Designing a minibinder against a Larkinella protein

The target is a polymerase nucleotidyl transferase domain-containing protein from Larkinella.

Target sequence: MVKLDHPPLLGEGFRTIGVWQLDEYFLRPFQDTVVDPARRRYLINNFKLYLRELVKLQIQIEIWIDGSFTTKSPEPDDIDIVVWIDQPDLDTLSGPMLVLFDRMITERELVKVRYNIDVYLGERGNENDEAKFLKLFTGGHLAHYTKGFFKLILTDV

Starting binder sequence: RRKKTPEYIRHLLLVQISVFREFVELYRQAGYKNPDIKRFIRKKRRYIRRIIRRYRSMVSEDLIRFLLDVLRRN

Co-folded model of the target and the binder:
């Protein structure tokens, strides 16, 4: 989870971004350093592939992005995310769509191995889930830094 | 929390076997040298066999034969 050995990219609150802005926020700040940001490029490419699969579910999905990926760490191991879905939308999934949902969200070990993403599911609008993930992603009371999150809204057609 | 209907058990088994197969392929691509993937394969094998044992009466014999064959070959 979040370990603040490095300053956060966003000091507080949330910033909503699009898929087209992933490079701008998570890669470009590292390209003029001595260390080639190959790890960050790799993680971003995997994340884009992962997001393409999620869009196929054709439901509204909000994603919170956190972890060392959202700090100034030059070589984070993975991307930590919470995938927020409304319960009624989740209840409509059946057949191949439910298989896709399980493979991309429920089967966390596969997602971690395949995409280097540590995925969690949150019920959108559930105050207990929101409190849980805010605590988890901020470490409760951060030892060294106040830290913000990034949001990404996946719009299905 | 889901009711354990035959349709649900069939769905669960289909997801689990597909994930099992994917771990086997990823393990092969890693040159059989990734202990985490090896552990995940072992865990999925046990889980699938347990579901089969517990819910055998809800699942067609053709599907059970297919699943056990996939597990045996890998």
């Amino acid at each position: 989870m979040v370990k603040l050995d490095h300053p956060p990219l966003l000091g507080e609150g949330f910033r909503t971004i699009g898929v087209w802005q992933l490079d701008e926020y998570f890669l470009r700040p590292f390209q003029d350093t001595v260390v080639d940001p190959a790890r960050r490029r790799y993680l971003i490419n995997n994340f884009k592939l992962y997001l393409r699969e999620l869009v196929k579910l054709q439901i509204q999905i909000e994603i919170w992005i956190d972890g060392s990926f959202t700090t100034k760490s030059p070589e984070p191991d993975d991307i930590d995310i919470v995938v927020w879905i409304d319960q009624p939308d989740l209840d409509t999934l059946s057949g191949p769509m439910l298989v896709l949902f399980d493979r991309m969200i429920t089967e966390r070990e596969l997602v971690k191995v395949r995409y280097n993403i540590d995925v969690y599911l949150g019920e959108r609008g559930n105050e207990n889930d929101e409190a849980k993930f805010l605590k988890l992603f901020t470490g409760g009371h951060l030892a060294h830094y106040t830290k913000g999150f990034f949001k990404l809204i996946l719009t299905d057609v | 929390r889901r009711k354990k209907t035959p349709e649900y058990i069939r769905h669960l088994l289909l997801v689990q076997i597909s994930v099992f197969r994917e771990f086997v392929e990823l393990y092969r691509q890693a040159g059989y040298k990734n202990p985490d993937i090896k552990r995940f394969i072992r865990k999925k094998r046990r889980y699938i066999r347990r579901i089969i044992r517990r819910y055998r009466s809800m699942v067609s014999e053709d599907l059970i034969r297919f699943l056990l064959d996939v597990l045996r070959r890998n």

All structures and outcomes here are computed predictions, and no binding has been measured.

Q: What does the swap F23Y do to the starting binder?

A: The modelled interaction gets weaker, so the start remains the running best. F23, on the binder's first helix, rests against target E109, L110 and V113. Tyrosine adds a hydrogen bond to the L110 backbone but leaves E109, and binder I37 loses target V113. New contacts from binder V15 to target E107 and from binder L26 to target R114 apparently do not compensate.

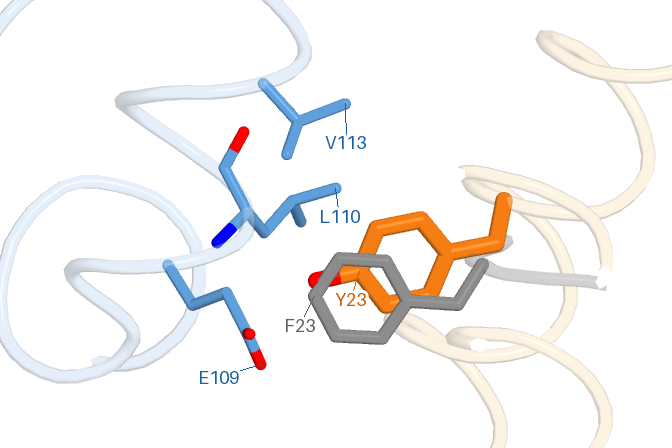
F23Y beside target E109, L110 and V113, with the old side chain in gray, the new one in orange and target residues in blue. In every panel, a dashed line is a polar contact in that particular model; the text counts only contacts that most of the models share.

Q: How does K43N, on the binder's second helix, fare?

A: The modelled interface is essentially unchanged, and the swap is not kept. Lysine forms a salt bridge with target E109, while asparagine makes no lasting contact, which suggests that this bridge contributes little.

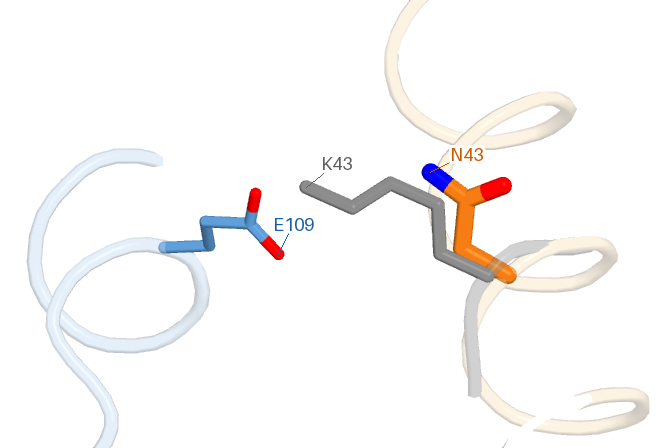
K43N beside target E109.

Q: What happens with F40H?

A: The modelled interface improves, and this design becomes the running best. On the second helix, phenylalanine lies against target E109 and V113, whereas histidine touches only E109. Binder F23 leaves E109, while binder V15 and L26 pick up target E107 and R114, respectively. A smaller, polar ring may be a better neighbour for the glutamate.

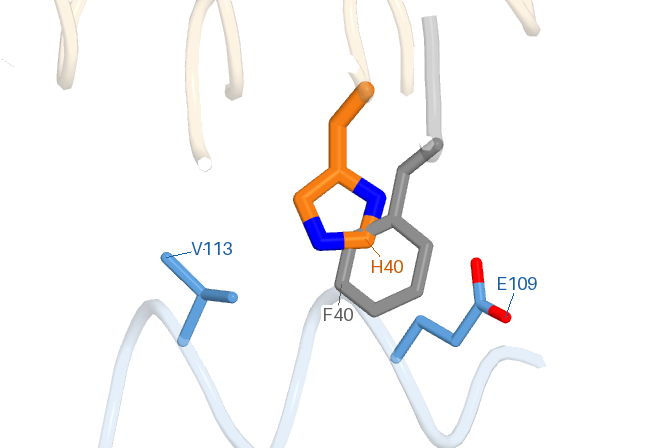
F40H beside target E109 and V113.

Q: What comes of R2K/L14P/I37R?

A: The modelled interaction gets much weaker, and the swaps are dropped. Binder R2, in a loop, only grazes target L98 and D102, and lysine has no regular partner. Position 14 has no stable target contact before or after, but proline could disrupt the first helix. Arginine at 37 still touches target V113, bringing charge to a hydrophobic contact. Either of these could be responsible.

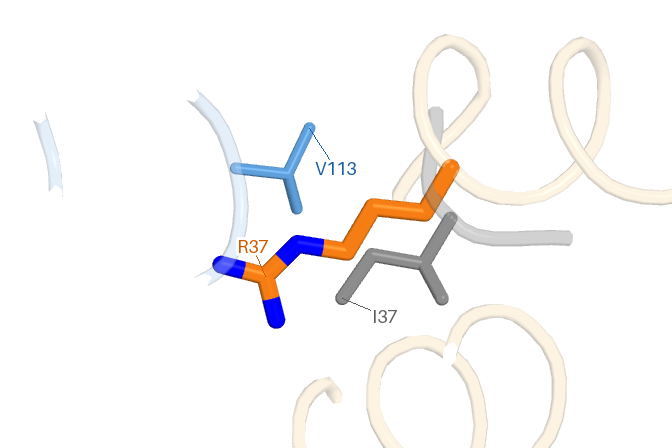
I37R beside target V113.

Q: What is the effect of S18I?

A: The modelled interaction gets stronger, and S18I joins F40H in the running best. This first-helix serine hydrogen-bonds to target R103 in the starting design but by now only brushes it. Isoleucine settles against R103, plausibly using the nonpolar stretch of the arginine side chain. Binder F23 also regains target E109.

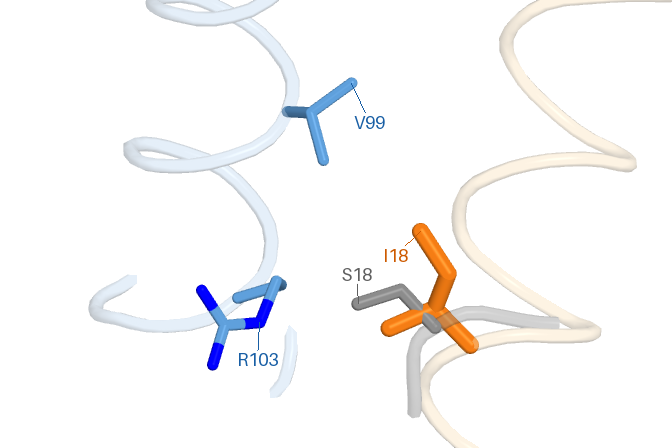
S18I beside target V99 and R103.

Q: How does the charge reversal R42E play out?

A: The modelled interaction stays about the same, and the running best stands. Neither arginine nor glutamate at this second-helix position holds a contact with the target, which probably explains the indifference.

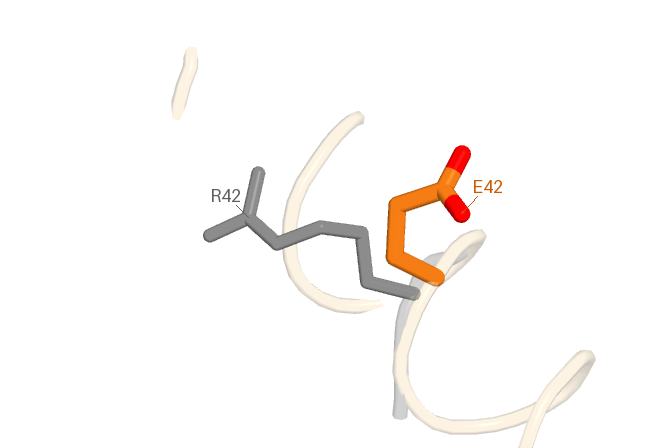
R42E, with no target residue near enough to be drawn.

Q: What does L14I/E22D/L67I do?

A: The modelled interface improves, and all three swaps are carried forward. Aspartate at 22, on the first helix, keeps glutamate's salt bridges to target R103 and R114 and its contact with L110, and now also nestles against R114. Binder position 14 skims target V99 either way, and 67, on the third helix, stays off the target. The shorter acid may fit the arginines better, but its effect cannot be separated from the others.

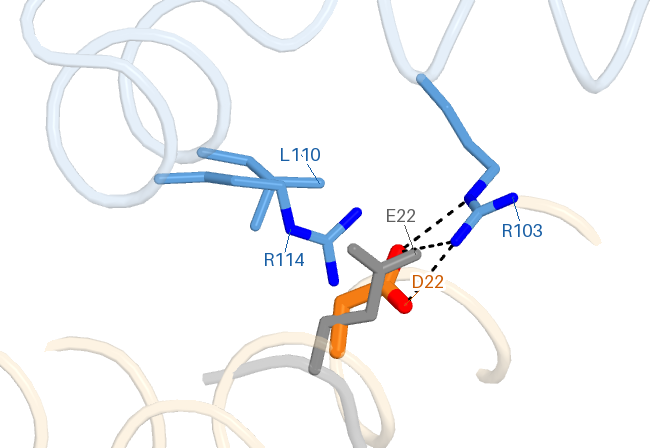
E22D beside target R103, L110 and R114.

Q: What happens with Q16E/I18L/K43T?

A: The modelled interface deteriorates, so the running best is retained. Binder Q16, on the first helix, hydrogen-bonds to target E107, and glutamate puts a like charge there instead. Leucine at 18 still leans on target R103, while threonine at 43 gives up the bridge to target E109. Since losing that bridge matters little in K43N, repulsion from E107 is the likeliest cause, though it is not tested alone.

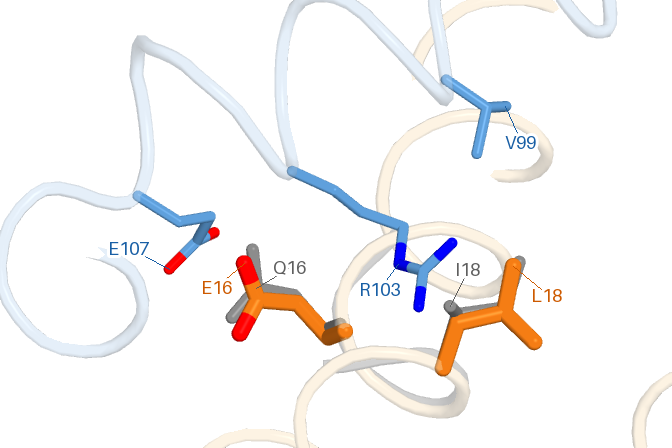
I18L and Q16E beside target V99, R103 and E107.

Q: How does I14V fare?

A: The modelled interface holds level, and isoleucine stays. Both side chains only just reach target V99, so removing a carbon at this fringe position probably costs little.

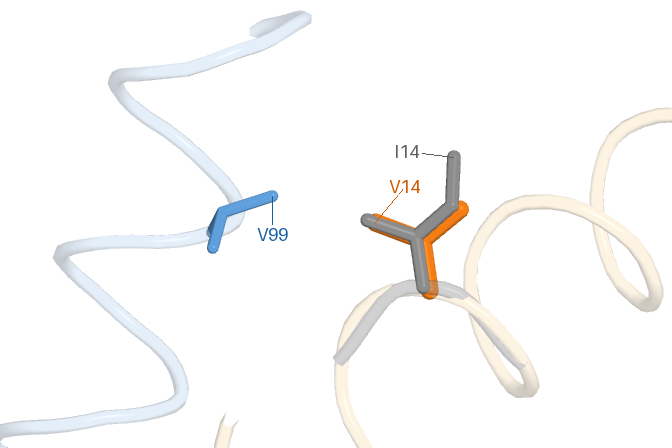
I14V beside target V99.

Q: What is the effect of I37K?

A: The modelled interface deteriorates sharply, and the swap is discarded. Binder I37, on the second helix, sits against target V113. With lysine, the binder cannot be placed reliably, so there are no new contacts to interpret. Together with the design containing I37R, this suggests that positive charge is poorly tolerated beside the nonpolar valine.

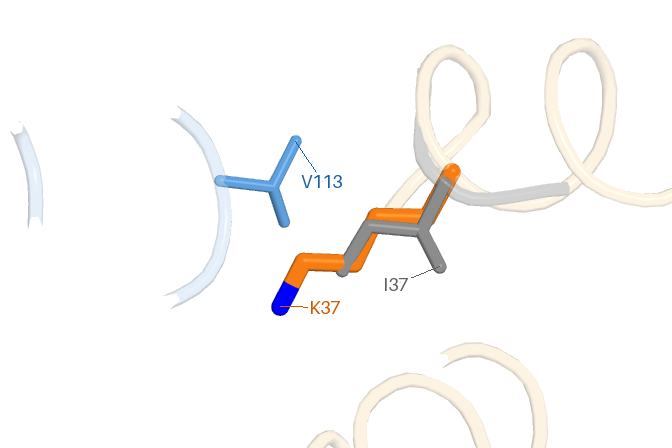
I37K, overlaid on the earlier design's pose, beside target V113.

Q: What comes of F23L/I37S/H40F?

A: The modelled interaction gets weaker, and none of the swaps is kept. Leucine at 23 holds target L110 but loses E109 and V113, and serine at 37 hardly reaches V113. Binder H40 by now hydrogen-bonds to target E109, which phenylalanine cannot do. Binder F40 and L26 both gain contact with V113, but that seems insufficient to offset the smaller side chains and the lost bond.

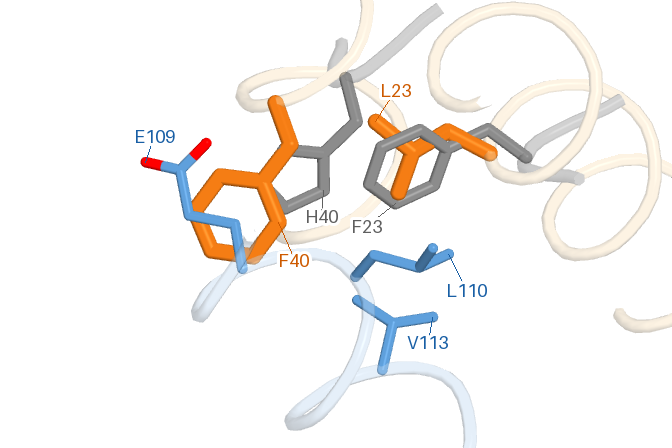
F23L and H40F beside target E109, L110 and V113.

Q: How does I14F/L26W/K44R play out?

A: The modelled interaction gets far weaker, leaving the running best in place. Each new side chain reaches more of the target: F14 sits against V99, W26 adds V113 to leucine's contact with R114, and R44 bridges to E109 as well as lysine's partner E107. Binder H40 also gains V113. However, binder D22 lies less snugly against R114, F23 leaves E109 and I37 leaves V113. The added bulk may displace contacts that matter more.

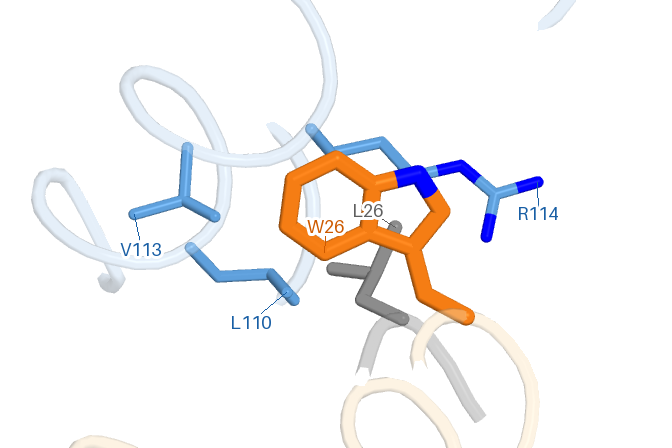
L26W beside target L110, V113 and R114.

Q: What does D22A/F23W/L26M do?

A: The modelled interface deteriorates greatly, and the design is set aside. Alanine at 22 still touches target L110 but cannot form the salt bridges to R103 and R114. Tryptophan at 23 keeps phenylalanine's partners, and methionine at 26 adds target V113, while binder I18 and I37 lose R103 and V113, respectively. Removing the acid is a plausible cause, though the larger ring may share the blame.

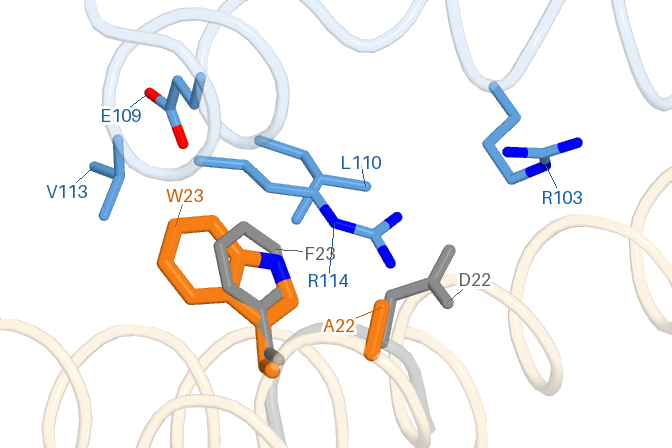
F23W and D22A beside target R103, E109, L110, V113 and R114.

Q: What happens with D22E/F23W/L26K?

A: The modelled interaction is much weaker, and the running best stands. The original residues cover target R103, E109, L110, V113 and R114, but the variant has no dependable placement, so contacts cannot explain the result. Glutamate at 22 is accommodated in earlier designs, which points suspicion at the bulky tryptophan or at lysine near the positive R114.

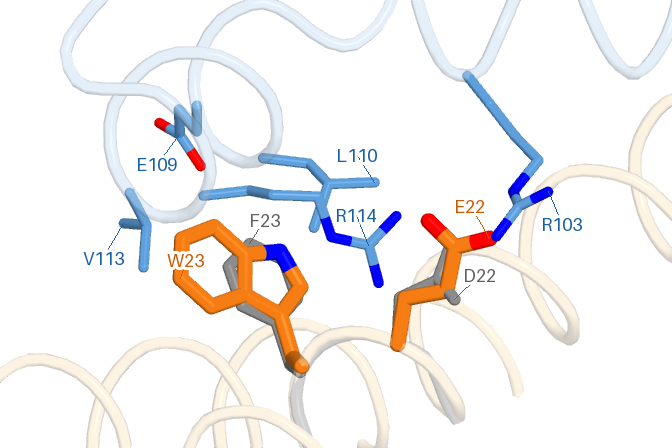
D22E and F23W, overlaid on the earlier design's pose, beside target R103, E109, L110, V113 and R114.

Q: How does Q16R/F23Y/I37M fare?

A: The modelled interface deteriorates markedly, and the swaps are dropped. Arginine at 16 turns the hydrogen bond with target E107 into a salt bridge, and methionine at 37 keeps target V113. Tyrosine at 23 loses V113, and binder K43 loses its bridge to target E109. F23Y is unfavorable alone in the starting binder and may contribute here, but the contacts do not clearly account for so large a drop.

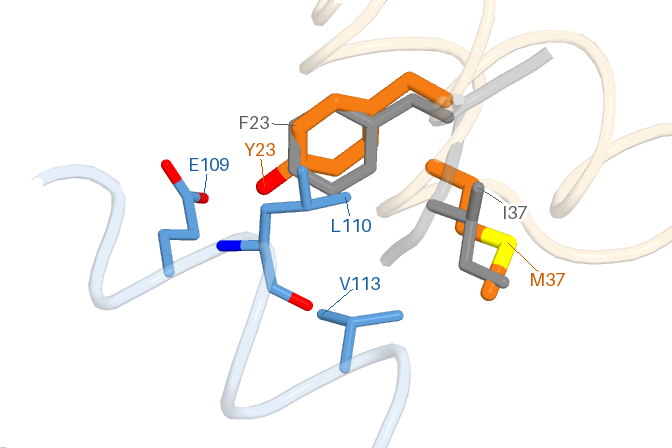
F23Y and I37M beside target E109, L110 and V113.

Q: What comes of Q16R/V19K/H40N?

A: The modelled interaction gets far weaker, and the design is not kept. In the running best, binder Q16 and H40 hydrogen-bond to target E107 and E109, respectively, and binder V19, on the first helix, tucks against E107 and L110. No trustworthy arrangement emerges for the variant. Lysine may be ill suited beside the hydrophobic L110, but no swap is isolated.

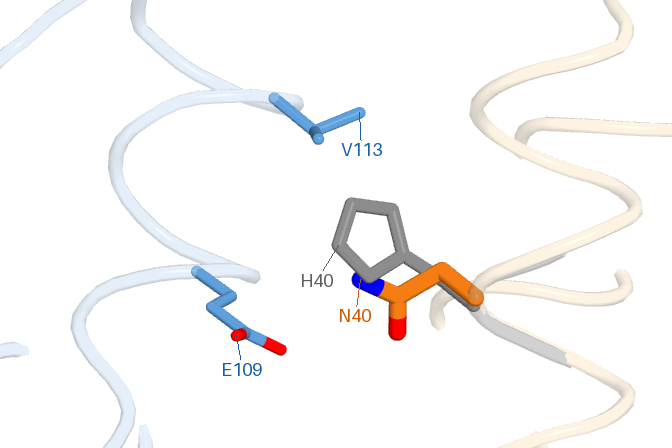
H40N, overlaid on the earlier design's pose, beside target E109 and V113.

Q: Which design is best overall?

A: It is the one carrying L14I/S18I/E22D/F40H/L67I. Its modelled interaction is far stronger than that of the start, and its interface is predicted with confidence.

Final binder sequence: RRKKTPEYIRHLLIVQIIVFRDFVELYRQAGYKNPDIKRHIRKKRRYIRRIIRRYRSMVSEDLIRFILDVLRRN

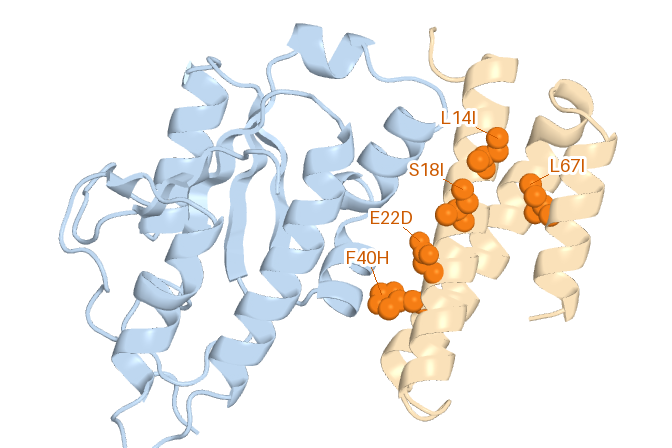
The whole final complex, with the target in pale blue, the binder in pale orange and the side chains that differ from the start as orange spheres.

Q: What does this target want from a binder?

A: The predictions favor moderately sized hydrophobic side chains over target L110 and V113, supplied by binder V19, F23 and I37. Next to these, they favor an acid at binder 22 to bridge target R103 and R114, with nonpolar I18 and L26 lying against those arginines. Farther along the first helix, binder H11 and V15 cover target L98, V99 and D102.

The target's glutamates are met by hydrogen-bonding or positive partners: binder Q16 and K44 at E107, and binder H40 and K43 at E109. Histidine at 40 and isoleucine at 18 are each favored as single swaps, whereas the K43 bridge appears dispensable, and R42E and I14V make little difference.

The predictions disfavor lysine at binder 37 and tyrosine at 23. Less certainly, because the evidence comes from combined swaps, they argue against losing the acid at 22, placing charge at 16 or 19, putting proline in the first helix, or crowding 23 and 26 with tryptophan.